User: A glutamate on a strand of my target, an HTH LytTR-type domain-containing protein from Betaproteobacteria, hydrogen-bonds to both CDR1 and CDR2 of a nanobody design.

Target: MESAIGWEAAHRGPESTSKRRRLALKSGSRTFLVDVEQVDWVEAAGNYLVFHAGRERYTVRLTMREMEPRLAAANIVRIHKSTFVNLDRVKSIEPIHAGDHLVTLQDGTELVMSRTYRPRVNAALFLDDSPR

Starting nanobody: QVQLQESGGGLVQAGGSLRLSCAASGSVTSLNSMGWYRQAPGKQREFVAISAARHVAYAGSVKGRFTISRDNAKNTVYLQMNSLEPEDTAVYYCNVKRDGVDYWGQGTQVTVSA

Predicted complex (target, then binder):
Amino acid sequence: MESAIGWEAAHRGPESTSKRRRLALKSGSRTFLVDVEQVDWVEAAGNYLVFHAGRERYTVRLTMREMEPRLAAANIVRIHKSTFVNLDRVKSIEPIHAGDHLVTLQDGTELVMSRTYRPRVNAALFLDDSPR
Amino acid sequence: QVQLQESGGGLVQAGGSLRLSCAASGSVTSLNSMGWYRQAPGKQREFVAISAARHVAYAGSVKGRFTISRDNAKNTVYLQMNSLEPEDTAVYYCNVKRDGVDYWGQGTQVTVSA
């Protein structure tokens, strides 16, 4: 309870506990407010990004380059020229060939991490152990 | 458990083409990766190609000549091999990776004659 995270958030009325970091994802004429923490992975498809959040798929006109710094702040890092992954959703990483690795998510999705992106993924994994 | 059945190997002249197939049964979904490895006489098994959920990767020696593709409705992976060279001669093995475990087929022989 004292170590219960809620005591600091709930008793000071931090409506921030009810406010989650959200992305405004415009898909067609609709704008979706998506908790960034619920995003599992993101892929590029032509001039669009597809955000995978559970069973939901949000197709938005954004580029990998423009989204990379924003997603990195939420532990969603680039693993491939066309893919971001939420490191909190990663179950395992194993080598394939020539520095490429297979990334398996908790839901069983298997993605390729190319060797070019391995250093930044390694850095992000170590930074997750930083004290807060 | 996963079972893999390769087919499509054979003898072909250099410059020719072959298409390998591998049907998977058991606990395999479209989310799992499927791939191809090969083993030439006197050499270690080596990576050829993999098809993960949205991406493919190739060994440098086959890039541009081989194409991996997948039919998720049939749980079948294909390897289209074009511009075959004698050094492509090997037993080709289908592979599925699932929960950190590699599953292998029995292999299919590809022989490329000069």

What surrounds it?

Reply: That is Glu110, on a surface made mostly of strands, with the target's hydrophobic Trp41, Ile96, Leu102 and Leu111 and acidic Glu43 and Asp107. Numbering runs sequentially along each chain, without an antibody scheme. All structures and outcomes here come from computing and comparing predicted interfaces, not from measurement.

User: What does Asn32Gly do in the binder's CDR1?

Reply: It is predicted to be harmful. Asn32 only grazes target Gly108 and Glu110, yet with glycine there, neighbouring Leu31 loses its backbone hydrogen bond to Glu110. Glycine's flexibility may unsettle the loop.

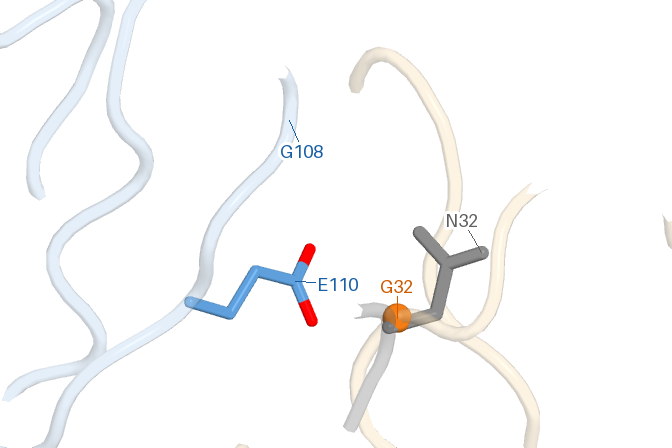
Asn32Gly near Gly108 and Glu110, with the old side chain gray, the new residue orange and target residues blue. Here and below, any dashes link polar atoms that lie close in one sampled model; the text counts only contacts that most of the models share.

User: And Leu31Lys, next door?

Reply: Predicted affinity is higher, and this becomes the parent, the design later mutations build on. Lysine keeps leucine's contacts with target Gly108, Thr109 and Glu110 and adds a salt bridge to Asp107, the likely source of the gain.

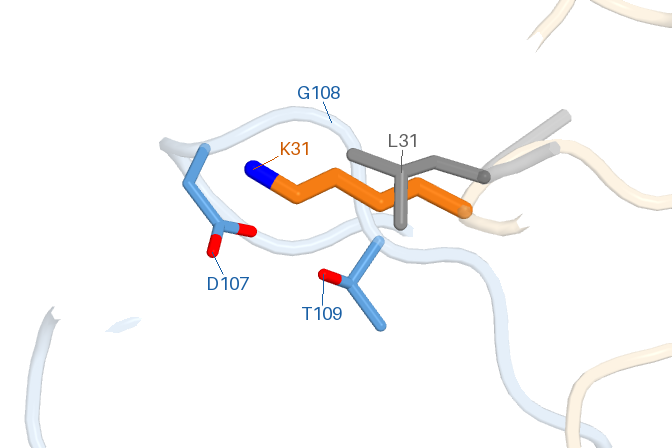
Leu31Lys beside target Asp107, Gly108 and Thr109.

User: What about an aromatic there, Lys31Tyr?

Reply: It underperforms in silico. Tyrosine reaches target Trp41 and His52 and hydrogen-bonds to Arg57, but these apparently do not repay the lost Asp107 salt bridge and Gly108 contact.

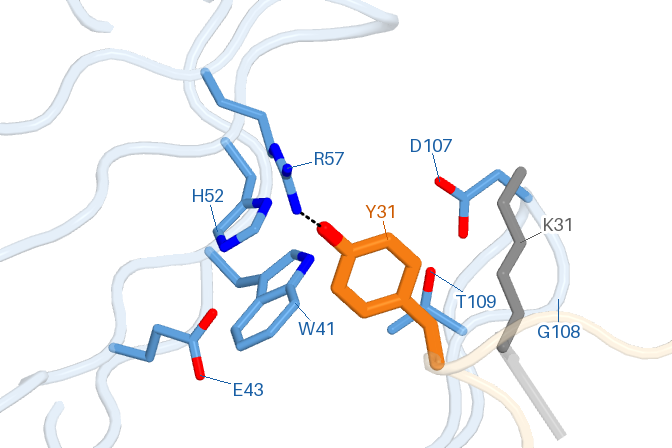
Lys31Tyr with target Trp41, His52, Arg57 and Asp107.

User: How does Lys97Thr fare in CDR3?

Reply: It is expected to hurt. Lysine lies against target Leu102, whereas threonine only brushes Glu94 and Glu110, probably being too short to cover that leucine.

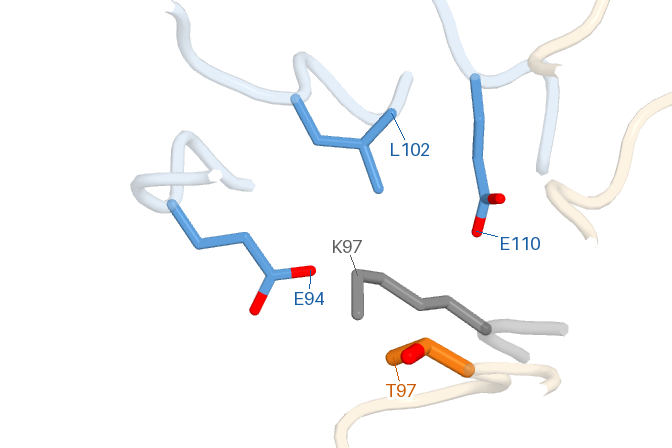
Lys97Thr near target Glu94, Leu102 and Glu110.

User: Suppose Lys31Ser comes with His55Leu in CDR2.

Reply: The pair is far inferior by the score. It removes the lysine that pairs with target Asp107 and the histidine that hydrogen-bonds to target Ser82 and Thr83. The nanobody can no longer be placed reliably, so new contacts are unknown, and neither mutation can be blamed alone.

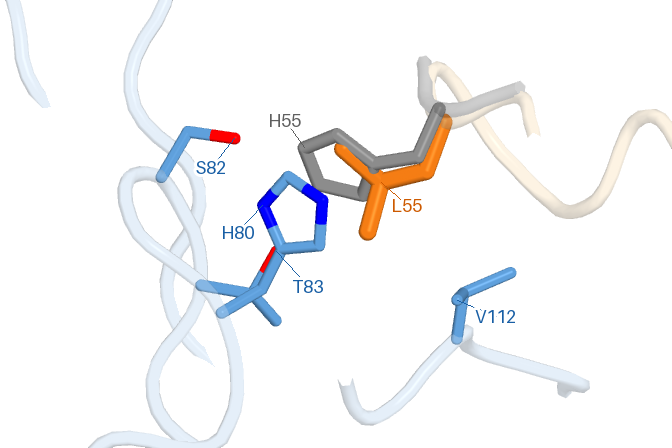
His55Leu with target His80, Ser82, Thr83 and Val112.

User: What happens with Asp99Phe in CDR3?

Reply: It is predicted to be harmless, but no gain, so the parent stays. Aspartate hardly reaches target Lys91, while phenylalanine rests on Asp107 and Gly108, which may offer a hydrophobic ring little.

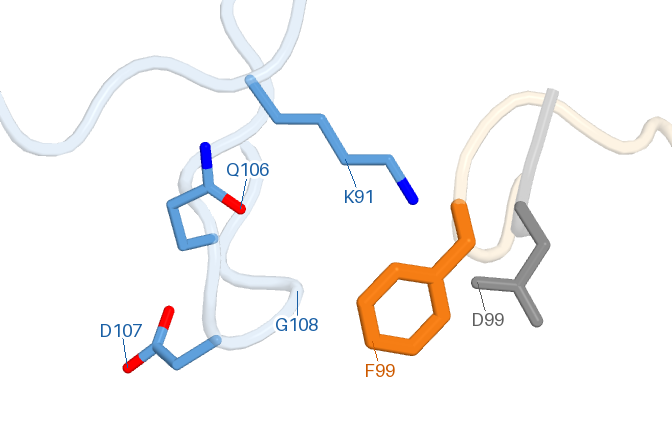
Asp99Phe near target Lys91, Gln106, Asp107 and Gly108.

User: And Lys31Asn together with Arg54Gly in CDR2?

Reply: Predicted affinity is lower. The salt bridges to target Asp107 and Glu43 both disappear, although Asn31 keeps the backbone bond to Glu110. This trial alone cannot say which loss matters.

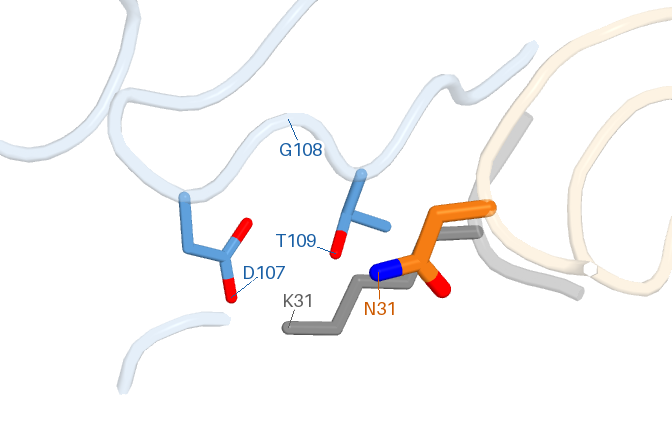
Lys31Asn beside target Asp107, Gly108 and Thr109.

User: What does Ala57Lys do in CDR2?

Reply: It performs about like the parent in silico and is not kept. Alanine scarcely meets target Asp100; lysine forms a salt bridge with it and touches Val112. The contacts do not explain why nothing is gained.

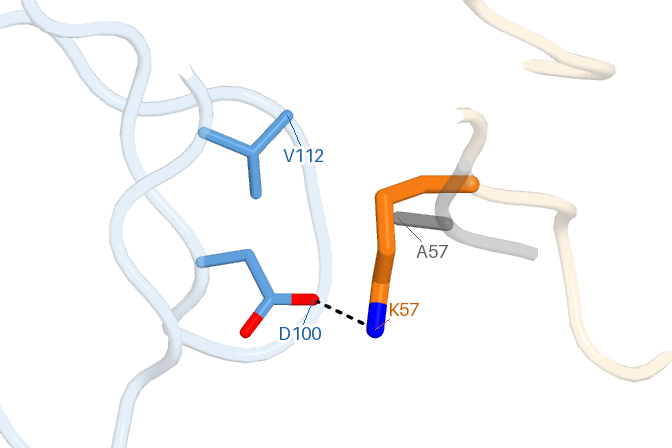
Ala57Lys with target Asp100 and Val112.

User: What about Arg54Gly alone?

Reply: Predicted affinity is about unchanged, and the parent stands. Glycine gives up the salt bridge to target Glu43, so that pairing seems dispensable. This points to Lys31Asn as the costly part of the earlier pair.

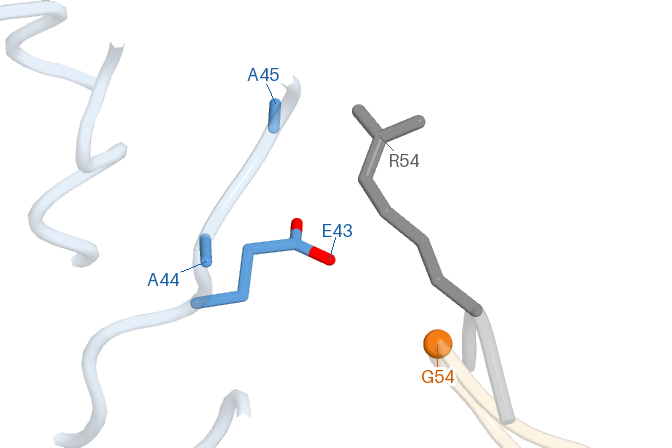
Arg54Gly near target Glu43, Ala44 and Ala45.

User: And Ala53Leu with Arg54Lys?

Reply: Together they are level with the parent by the score, and are left behind. Leu53 extends alanine's contact with target Trp41 to Leu111, and Lys54 keeps the Glu43 salt bridge while touching Trp41. Binder Ala52 loses Leu111, however, so the changes may cancel.

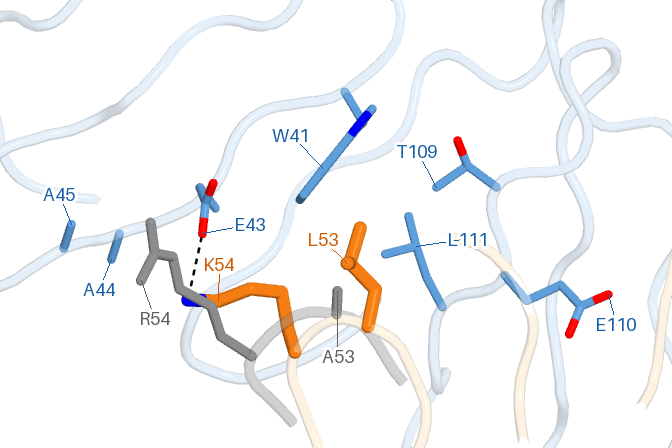
Ala53Leu and Arg54Lys with target Trp41, Glu43, Glu110 and Leu111.

User: How does Arg54Val compare?

Reply: It is expected to help, and joins Lys31 in the parent. Valine trades the salt bridge with target Glu43 for packing against Trp41. Binder Ala53 also gains a backbone bond to Glu110, and His55 meets Leu111. A compact hydrophobic group plausibly suits the tryptophan ring while letting the loop settle.

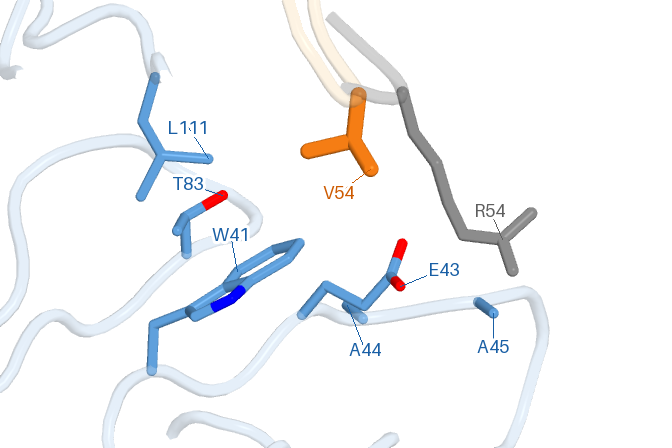
Arg54Val among target Trp41, Glu43, Thr83 and Leu111.

User: Back in CDR1, what does Ser33Phe do?

Reply: Predicted affinity is much lower. Phenylalanine keeps the contact with target Leu102 and the backbone bond to Glu110, but cannot replace serine's side-chain hydrogen bond to that glutamate. Binder His55 also loses contacts with Thr83, Leu111 and the Val112 backbone, suggesting that the bulk disturbs CDR2.

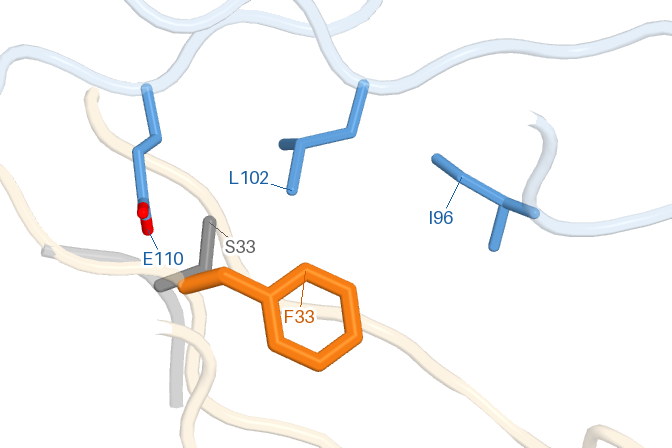
Ser33Phe near target Ile96, Leu102 and Glu110.

User: And Ser33Asn?

Reply: This one is predicted to be harmless, though the parent keeps serine. Asparagine likewise touches target Leu102 and hydrogen-bonds to Glu110 through backbone and side chain, which fits a need for a small polar group. Binder Lys97 loses a salt bridge to Glu94 without evident net cost.

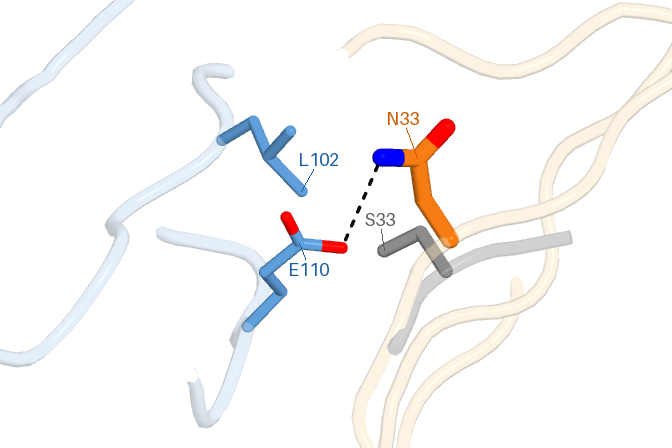
Ser33Asn beside target Leu102 and Glu110.

User: What about Ala52Val with Ala59Val, both in CDR2?

Reply: They underperform badly in silico. Val52 presses on target Leu102, Glu110, Leu111 and Val112, which alanine only skims, while position 59 stays against His97. Binder Ala53 loses its backbone bond to Glu110, and Val54 leaves Trp41. Crowding at 52 is plausible, but neither mutation is tested alone.

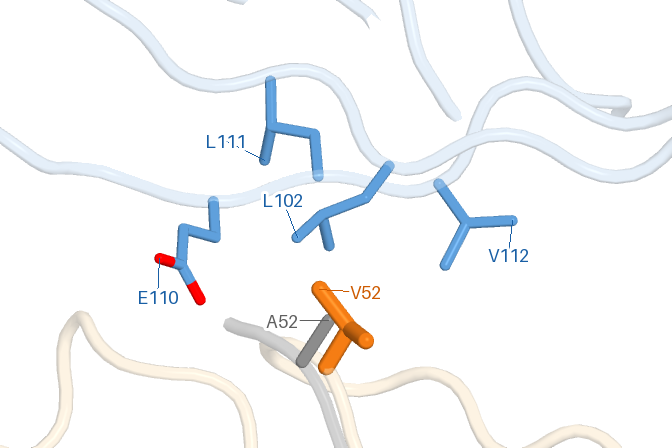
Ala52Val with target Leu102, Glu110, Leu111 and Val112.

User: How does Val54Leu fare?

Reply: It is inferior by the score. Leucine retains target Trp41 and adds Glu43 and Leu111, so lost contact is not the reason. Perhaps the longer nonpolar chain sits poorly against the charged glutamate.

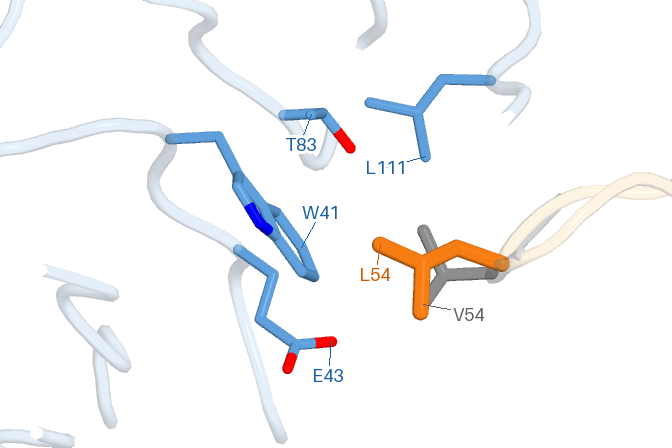
Val54Leu among target Trp41, Glu43, Thr83 and Leu111.

User: And Ser33Asn combined with His55Asn?

Reply: The combination is predicted to be helpful, and both are kept. Asn33 holds target Glu110 as serine does. Asn55 preserves histidine's hydrogen bonds to target Thr83 and the Val112 backbone, and binder Val56 gains a backbone bond to His80. Binder Lys31 and Lys97 lose their salt bridges, and Lys97 leaves Leu102. Since Ser33Asn alone is neutral, the gain probably needs His55Asn, whose smaller side chain may let CDR2 sit closer.

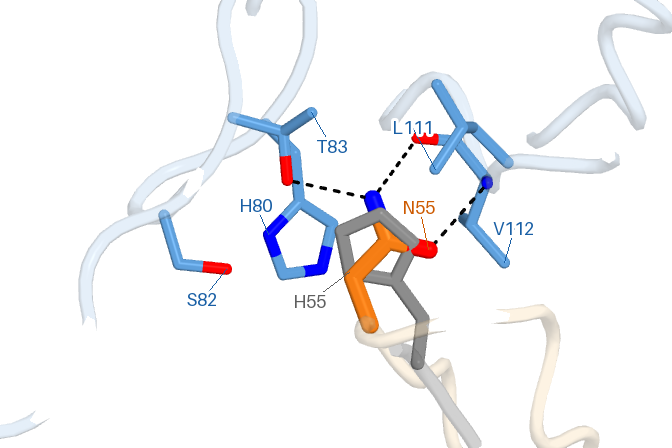
His55Asn with target His80, Ser82, Thr83, Leu111 and Val112.

User: Which design is best overall?

Reply: The one carrying Leu31Lys, Ser33Asn, Arg54Val and His55Asn. It far outperforms the start in silico, with a confidently predicted interface.

Final nanobody: QVQLQESGGGLVQAGGSLRLSCAASGSVTSKNNMGWYRQAPGKQREFVAISAAVNVAYAGSVKGRFTISRDNAKNTVYLQMNSLEPEDTAVYYCNVKRDGVDYWGQGTQVTVSA

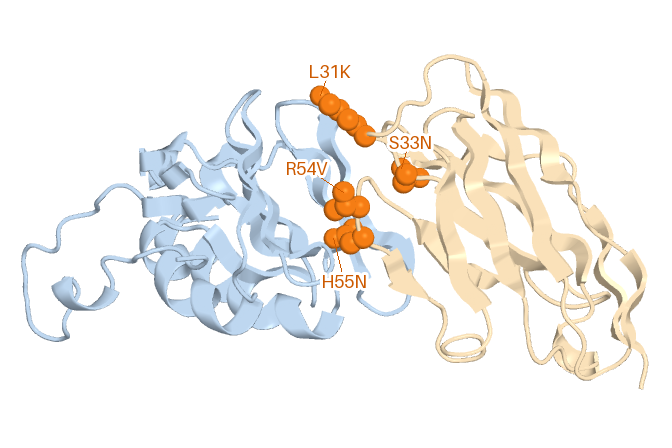
The final complex, with the target pale blue, the binder pale orange and side chains that differ from the start as orange spheres.

User: So what does this target want from a binder?

Reply: The predictions favor hydrogen bonds to target Glu110 from the backbone of binder positions 31, 33 and 53, backed by serine or asparagine at 33. They favor lysine at 31 near target Asp107, whose backbone it bonds to in the final design, a compact valine at 54 against Trp41, and a polar residue at 55, best asparagine alongside Asn33, bonding to Thr83 and Val112. Binder Phe47, Ile50 and the long Lys97 cover target Ile96, though the first two are never varied.

On the binder, they disfavor glycine at 32, tyrosine at 31, phenylalanine at 33, leucine at 54 and threonine at 97, as well as the pairs Ser31 with Leu55 and Val52 with Val59. Added bulk or an extra salt bridge does not by itself raise predicted affinity; side chains seem to do best when they fit around the backbone hydrogen bonds.